The binder covers a mostly helical surface of the target, a DUF771 domain-containing protein. Two stretches of the target chain form this surface, one with a tyrosine and a pair of prolines, the other with isoleucines set among polar and acidic residues. Structures and binding effects alike come from computational prediction, not from laboratory measurement.

Target sequence: MIELLNLDVLNNIIDSRILMNSPQNKEDELTAWWDIEDLKRECKKGNQWCIDMLNYPPFKNELTKLKIVYYPKHNREGYSMVAKQMKQWLIENHSIIRESASIFRTS

The starting design is an 84-residue minibinder: MSEELKREIRKTFDSIRKQMRSEIREILREIDDALRIYEKLAKKNKDKAAEKMIKELQKLKFEFPESFVENMRELDKIEKAALS

Predicted starting complex, target first:
Amino acid sequence: MIELLNLDVLNNIIDSRILMNSPQNKEDELTAWWDIEDLKRECKKGNQWCIDMLNYPPFKNELTKLKIVYYPKHNREGYSMVAKQMKQWLIENHSIIRESASIFRTS
Amino acid sequence: MSEELKREIRKTFDSIRKQMRSEIREILREIDDALRIYEKLAKKNKDKAAEKMIKELQKLKFEFPESFVENMRELDKIEKAALS
């Protein structure tokens, strides 16, 4: 008995179709920018913590120079971040962010 | 390398980092305290020396965090090399 379609091949086709139509994948592919709410979700921290981190001078200087974060010029403007690069920066700098937190959380 | 030596290395660097965090917090607090004093003097007397002092202290308040991050990154590199 010869099977014309391997079950593994068929499951891979089905899984690929589910993956391409997944709301999570579509959202990730379409999301090029983070706002402050995205940063809060990624860091699992409150609004002020994230703002304090972004404005901590060593981080602000680095994130601006790398063109990862665009800082508001007016109080009513929001923060804008290049999503993939900001996520990578958070991963690469997790240690120094953690160690700096007791310093940048002055308010 | 023994696990005991690795634990002592990690303890050493954690202690150094803890001390550095304590010191920079104290320095920044002292700068803020001084800024409050000089800001009052500049308003009261329109004192040019007090205004200059405010500018210098604000510069230091920016520069100390920069040094701290640089030093912490260097400590991390040294610790990683010691543990390898």

## Trial 1: position 68

Under F to E at position 68, predicted binding is worse than for the starting design. The change swaps an aromatic ring in the binder's second helix for a negative charge. Neither version has a reliable placement on the target, so contacts cannot explain the decline.

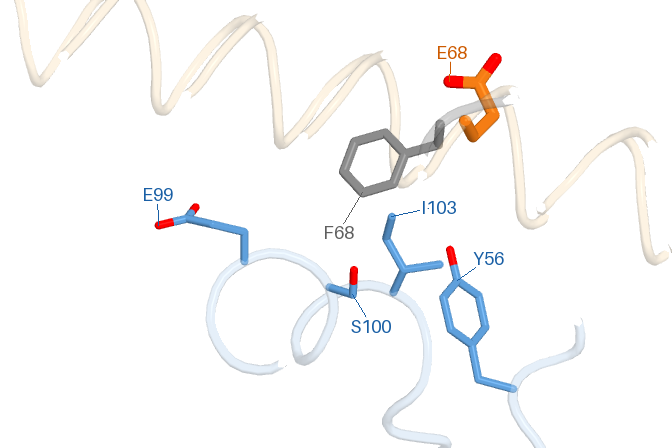
F to E at position 68 near target Y56, E99, S100 and I103, with the old side chain gray, the new one orange and target residues blue. In every panel, a dashed line is a polar contact in that particular model; a bond that most other predictions lack is treated as absent in the text.

## Trial 2: positions 21 and 72

With R to H at position 21 and M to I at position 72, predicted affinity falls. Each helix trades a long, flexible side chain for a shorter, stiffer one. The placement remains uncertain, and the starting design is kept.

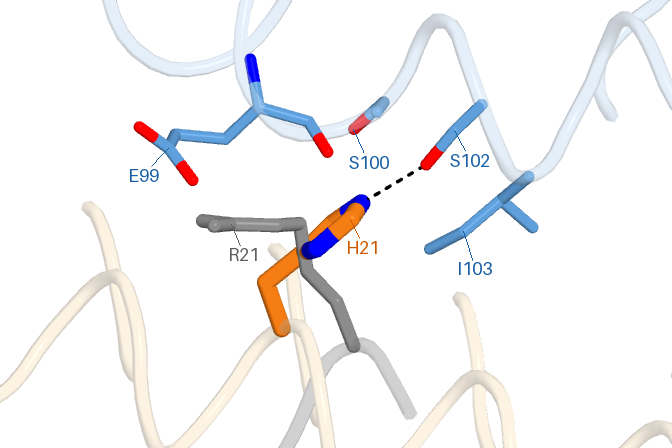
R to H at position 21, with target E99, S100, S102 and I103.

## Trial 3: positions 17 and 65

For R to Y at position 17 and P to Q at position 65, computed binding goes down. The first helix loses a positive charge and the second loses a proline. Again there is no dependable pose to interpret, and both changes are dropped.

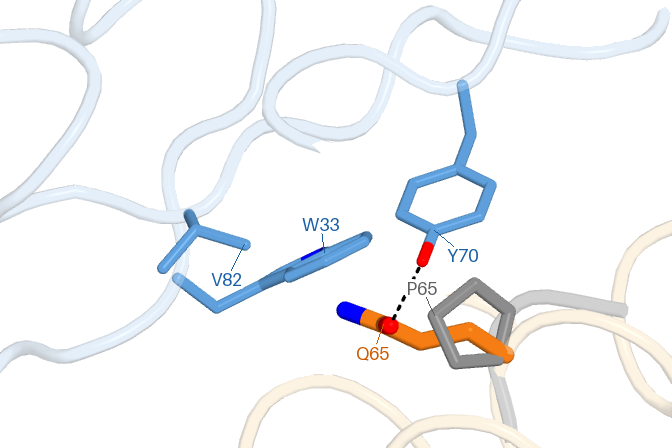
P to Q at position 65, with target W33, Y70 and V82 and the old binder overlaid on the new pose.

## Trial 4: position 66

Under E to M at position 66, predicted binding is better. The binder now takes a defined pose, with M66 in its second helix resting against target P58 and N61. A flexible, nonpolar side chain probably suits the proline ring better than a carboxylate, which is costly to remove from water. This becomes the best design so far.

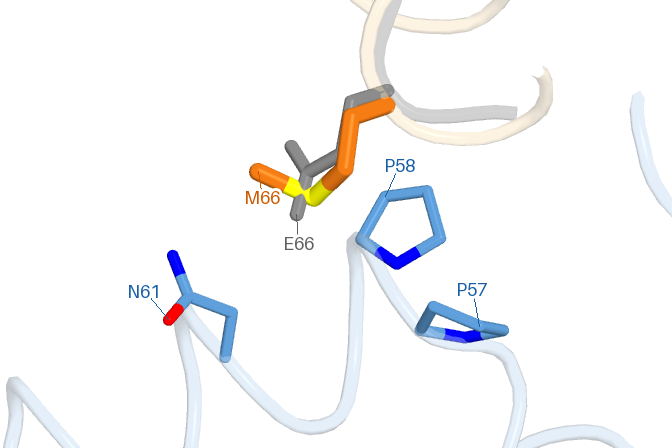
E to M at position 66, with target P57, P58 and N61.

## Trial 5: positions 28 and 62

When L to K at position 28 and F to H at position 62 enter the binder, predicted affinity falls. K28 lies against target I103, which L28 only grazes. H62 keeps the contact that F62 makes with target P57, and binder M66 also reaches that proline. The added contacts do not explain the decline, though both new side chains are more polar and may suit these nonpolar partners less well. Neither is kept.

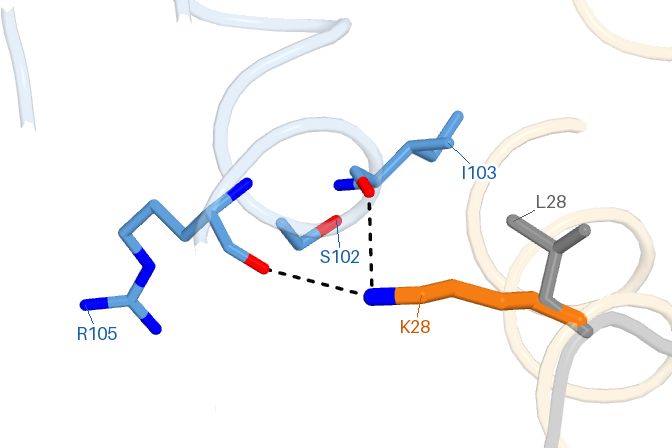
L to K at position 28, with target S102, I103 and R105 and the old binder overlaid on the new pose.

## Trial 6: positions 17 and 54

For R to Y at position 17 and I to A at position 54, computed binding drops sharply. The binder no longer docks reliably. R17 had rested against target E99, whose charge suits an arginine. I54 had no consistent target contact but may support the binder's own fold. Either change could be responsible, and both are discarded.

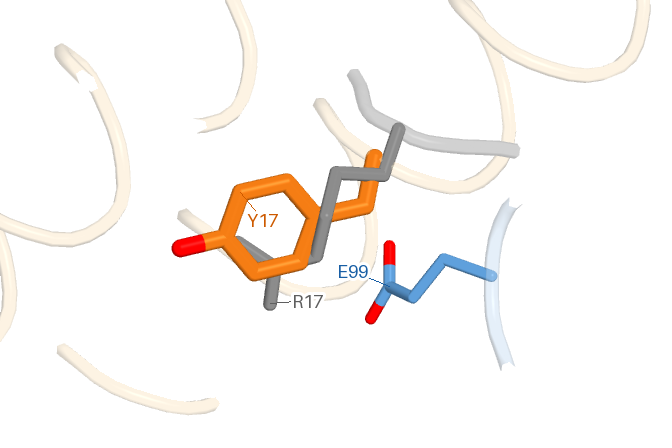
R to Y at position 17, with target E99.

## Trial 7: position 28

Under L to F at position 28, predicted binding is much worse. L28, in the first helix, only brushes target I103, yet this change alone leaves the pose uncertain. A rigid ring may fit poorly where leucine or the flexible lysine can be accommodated. L28 stays.

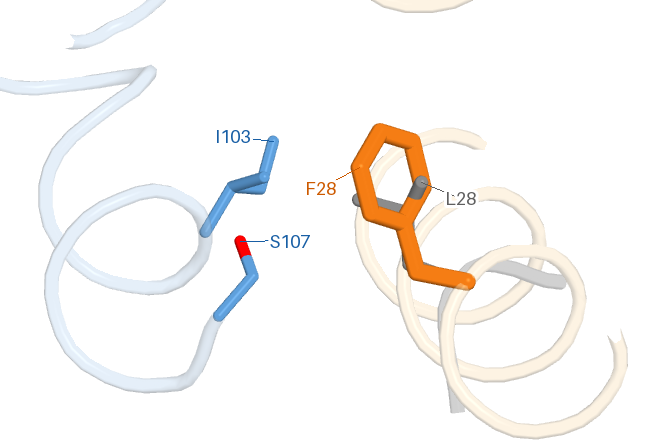
L to F at position 28, with target I103 and S107.

## Trial 8: positions 65 and 76

With P to L at position 65 and D to H at position 76, predicted affinity rises. L65 keeps the proline's contacts with target Y56 and P58 and adds P57, while H76, like D76, only skims target S95. The pose shifts, and binder R25, M66 and M72 lose packing against target S102, N61 and E99, respectively.

Leucine may cover the target's rings more fully, and histidine removes a negative charge near an acidic surface, but their contributions cannot be separated. Both are carried forward.

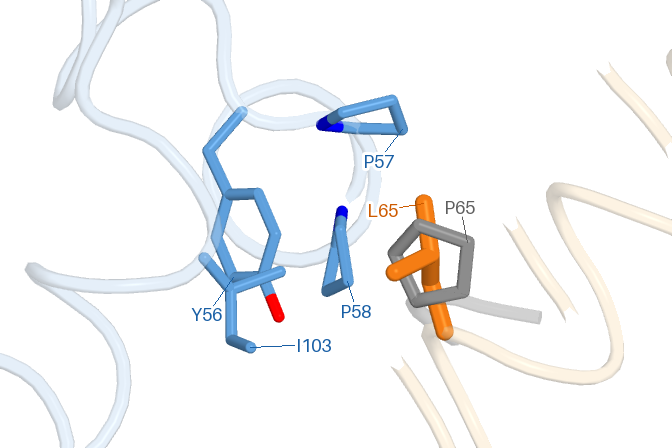
P to L at position 65, with target Y56, P57, P58 and I103.

## Trial 9: positions 21 and 62

For R to A at position 21 and F to Y at position 62, computed binding goes down. A21 cannot form the salt bridge that R21 makes with target E99 and only grazes target S102. Y62 retains target P57 but loses N61. Binder V69 and M72 also leave target I96, while binder R73 reaches it. Any of these losses could contribute, and the pair is not kept.

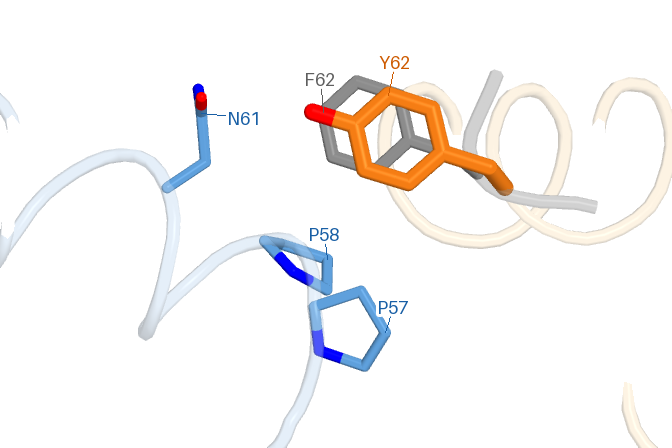
F to Y at position 62, with target P57, P58 and N61.

## Trial 10: positions 62 and 73

Under F to W at position 62 and R to A at position 73, predicted binding is much worse. No reliable pose remains. Alanine cannot replace R73's salt bridge with target E62 or its hydrogen bond to target N93, and tryptophan may be too bulky beside target P57 and N61. Both changes are dropped.

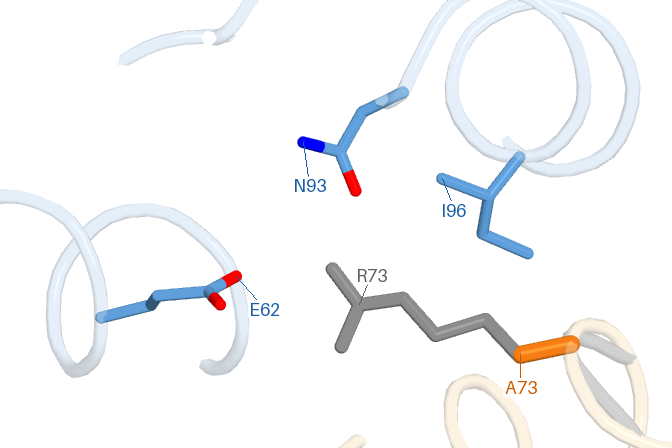
R to A at position 73, with target E62, N93 and I96 and the variant overlaid on the earlier pose.

## Trial 11: position 62

With F to Q at position 62, predicted affinity falls. Q62 still touches target P57 but loses N61. Since this change stands alone, it suggests that a flexible amide is a poor substitute for the broad, nonpolar face of phenylalanine against the proline. F62 stays.

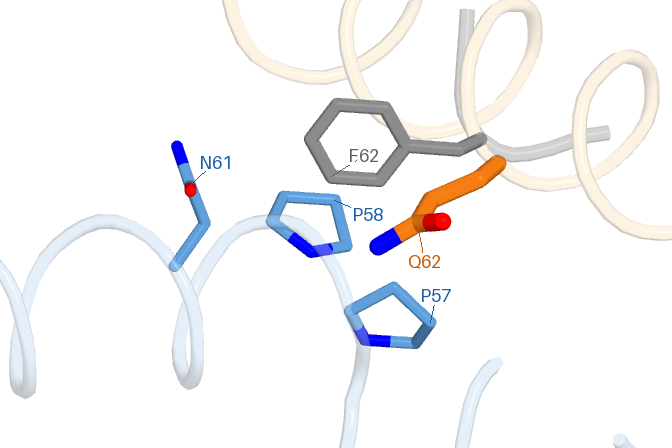
F to Q at position 62, with target P57, P58 and N61.

## Trial 12: position 25

For R to K at position 25, computed binding goes up. K25, in the first helix, keeps the arginine's hydrogen bond to target S102 and its contact with I103, and also packs against S102. The slimmer lysine may settle closer to the target helix while still offering a positively charged hydrogen-bond donor. This becomes the best design so far.

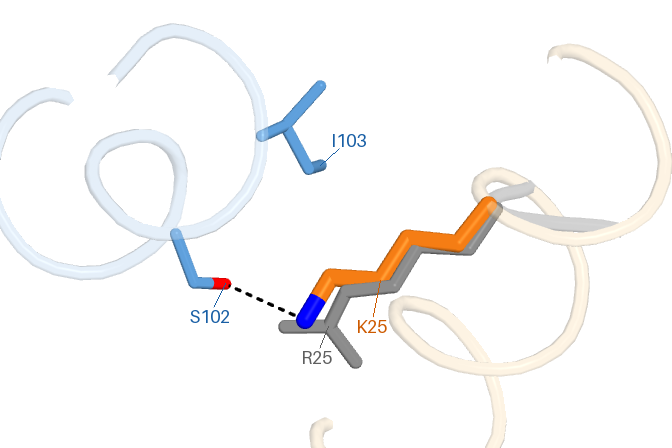
R to K at position 25, with target S102 and I103.

## Trial 13: positions 24 and 72

Under I to F at position 24 and M to Y at position 72, predicted binding is worse. F24 preserves the contact with target I103. Y72 keeps target I96 and E99 and adds packing and a hydrogen bond with S95. However, binder R17 loses its salt bridge and packing with target E99, and binder V69 loses target Y56. The larger rings may displace neighboring contacts, and neither is kept.

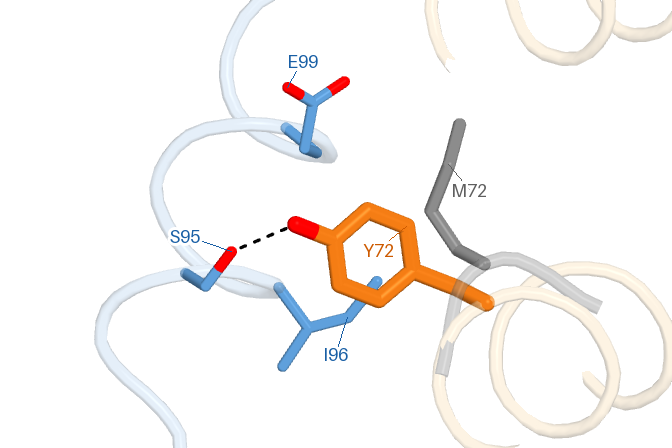
M to Y at position 72, with target S95, I96 and E99.

## Trial 14: positions 17 and 62

When R to Y at position 17 and F to N at position 62 are introduced, predicted affinity falls. Y17 still lies against target E99 but has no charge for the salt bridge, and N62 touches target P57 without reaching N61. Target I96 loses binder M72 and gains R73 and H76. Each change removes an interaction, so either could account for the decline. Both are discarded.

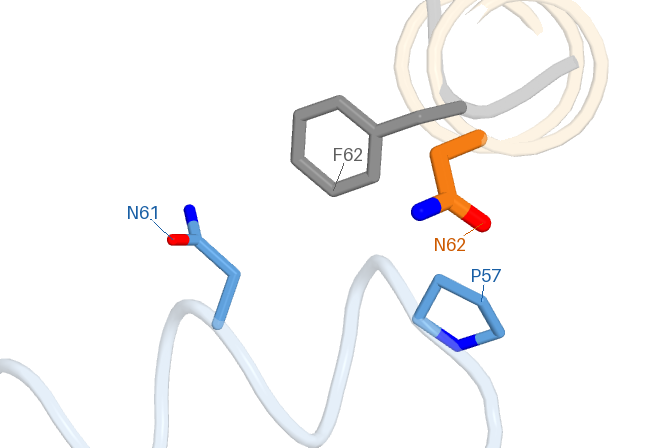
F to N at position 62, with target P57 and N61.

## Trial 15: position 62

For F to L at position 62, computed binding drops steeply. L62 holds target P57 but loses N61. Leucine is nonpolar too, so hydrophobicity alone appears insufficient, and the flat shape and reach of phenylalanine probably matter. The single lost contact does not fully explain the size of the drop. F62 stays.

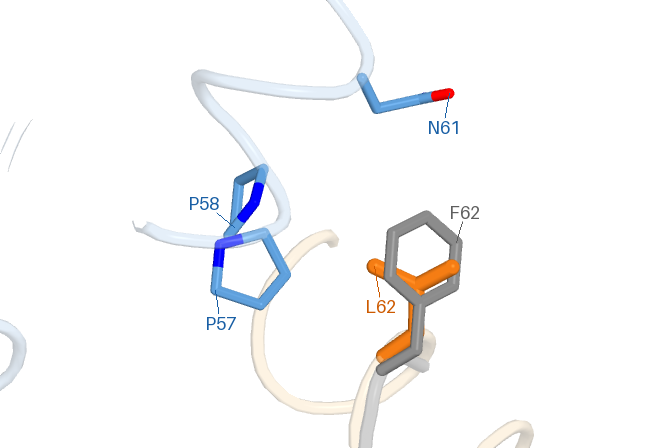
F to L at position 62, with target P57, P58 and N61.

## Trial 16: positions 72 and 75

Under M to L at position 72 and L to T at position 75, predicted binding is much better. L72 keeps target I96 and gives up E99, while position 75 has no consistent target contact before or after. Binder H76 gains a hydrogen bond to target E99, R73 gains packing on I96, and M66 regains N61. Binder R21 loses its salt bridge with target E99, R17 its packing on E99, and V69 its contact with I96.

A compact leucine may let the second helix seat better, but an indirect effect of T75 is also possible. Both are carried forward.

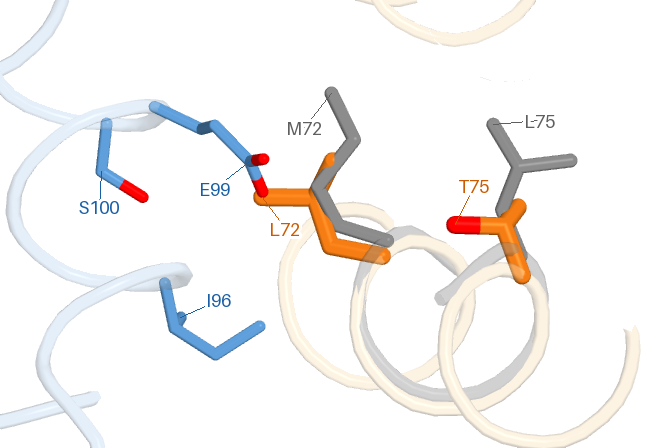
M to L at position 72 and L to T at position 75, with target I96, E99 and S100.

## Trial 17: positions 25 and 62

With K to D at position 25 and F to Y at position 62, predicted affinity falls sharply. The short, acidic D25 loses the hydrogen bond and packing with target S102 and only grazes I103, which binder I24 no longer contacts. Y62 keeps target P57 and trades packing on N61 for a hydrogen bond. The loosened first helix is a plausible cause, although tyrosine may contribute. Neither change is kept.

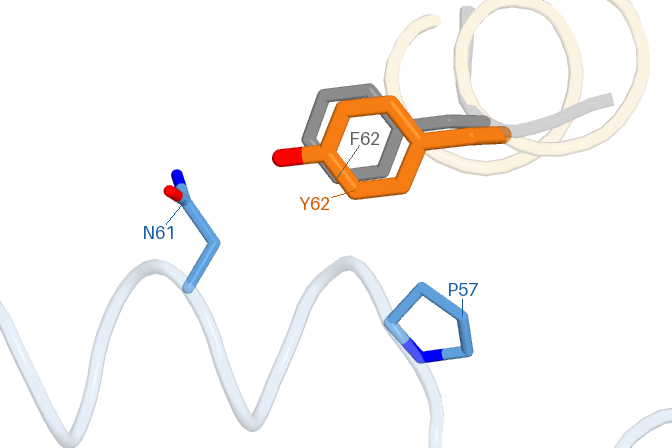
F to Y at position 62, with target P57 and N61.

## Trial 18: positions 24 and 73

For I to P at position 24 and R to N at position 73, computed binding goes far down. The pose becomes unreliable. Proline may disrupt the first helix where I24 meets target I103. Asparagine lacks the charge and length with which R73 engages target E62, N93 and I96. Either could unseat the binder, and both are dropped.

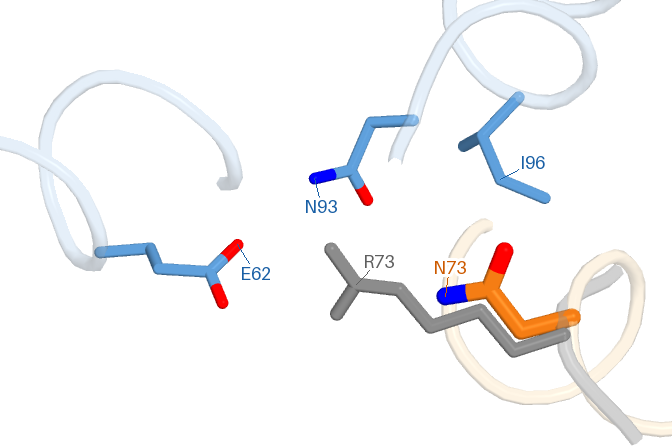
R to N at position 73, with target E62, N93 and I96 and the variant overlaid on the earlier pose.

## Trial 19: position 65

Under L to I at position 65, predicted binding is much worse. I65 keeps target Y56 and P58 but loses P57, and binder F62 loses target N61. The two isomers are equal in size, so the likely cause is shape, since isoleucine branches closer to the backbone. L65 stays.

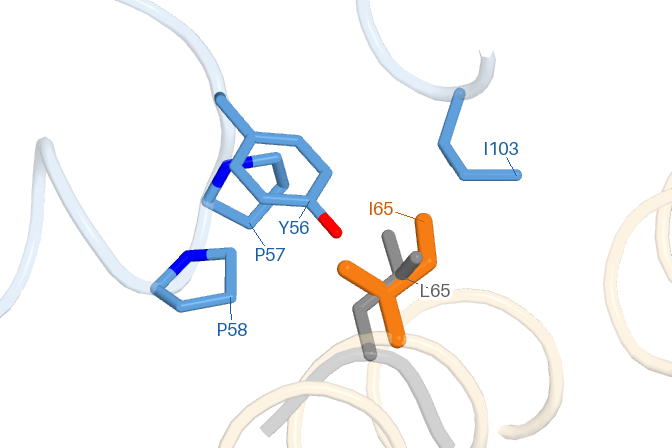
L to I at position 65, with target Y56, P57, P58 and I103.

## The final design

The best design overall comes from trial 16. It has a confidently modelled interface and much better predicted binding than the start. It carries R to K at position 25, P to L at position 65, E to M at position 66, M to L at position 72, L to T at position 75 and D to H at position 76.

Final sequence: MSEELKREIRKTFDSIRKQMRSEIKEILREIDDALRIYEKLAKKNKDKAAEKMIKELQKLKFEFLMSFVENLRETHKIEKAALS

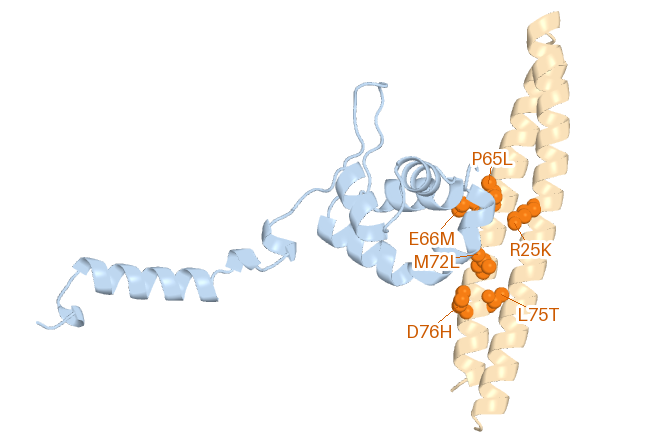
The final complex, with the target pale blue, the binder pale orange and side chains that differ from the start as orange spheres.

## What the target favors

The predictions favor nonpolar side chains of particular shapes over target Y56, P57, P58 and N61, supplied by binder F62, L65, M66 and V69. Single changes support phenylalanine over glutamine or leucine at 62, leucine over isoleucine at 65, and methionine over glutamate at 66. Nonpolar packing continues with binder L72 on target I96, and binder I24 and F68 on target I103.

Around this packing, the predictions favor positive charges and hydrogen-bonding groups. Binder K25 meets target S102 and I103, R73 engages target E62, N93 and I96, and R17 and H76 both bond to target E99. Of these, only lysine at 25 is supported by a change made alone.

The predictions argue against replacing F62, placing phenylalanine at 28, or putting acidic residues at 66 or 68. Paired changes also caution against aspartate at 25, proline at 24, larger rings at 24 and 72, and removing the arginine at 17 or 73.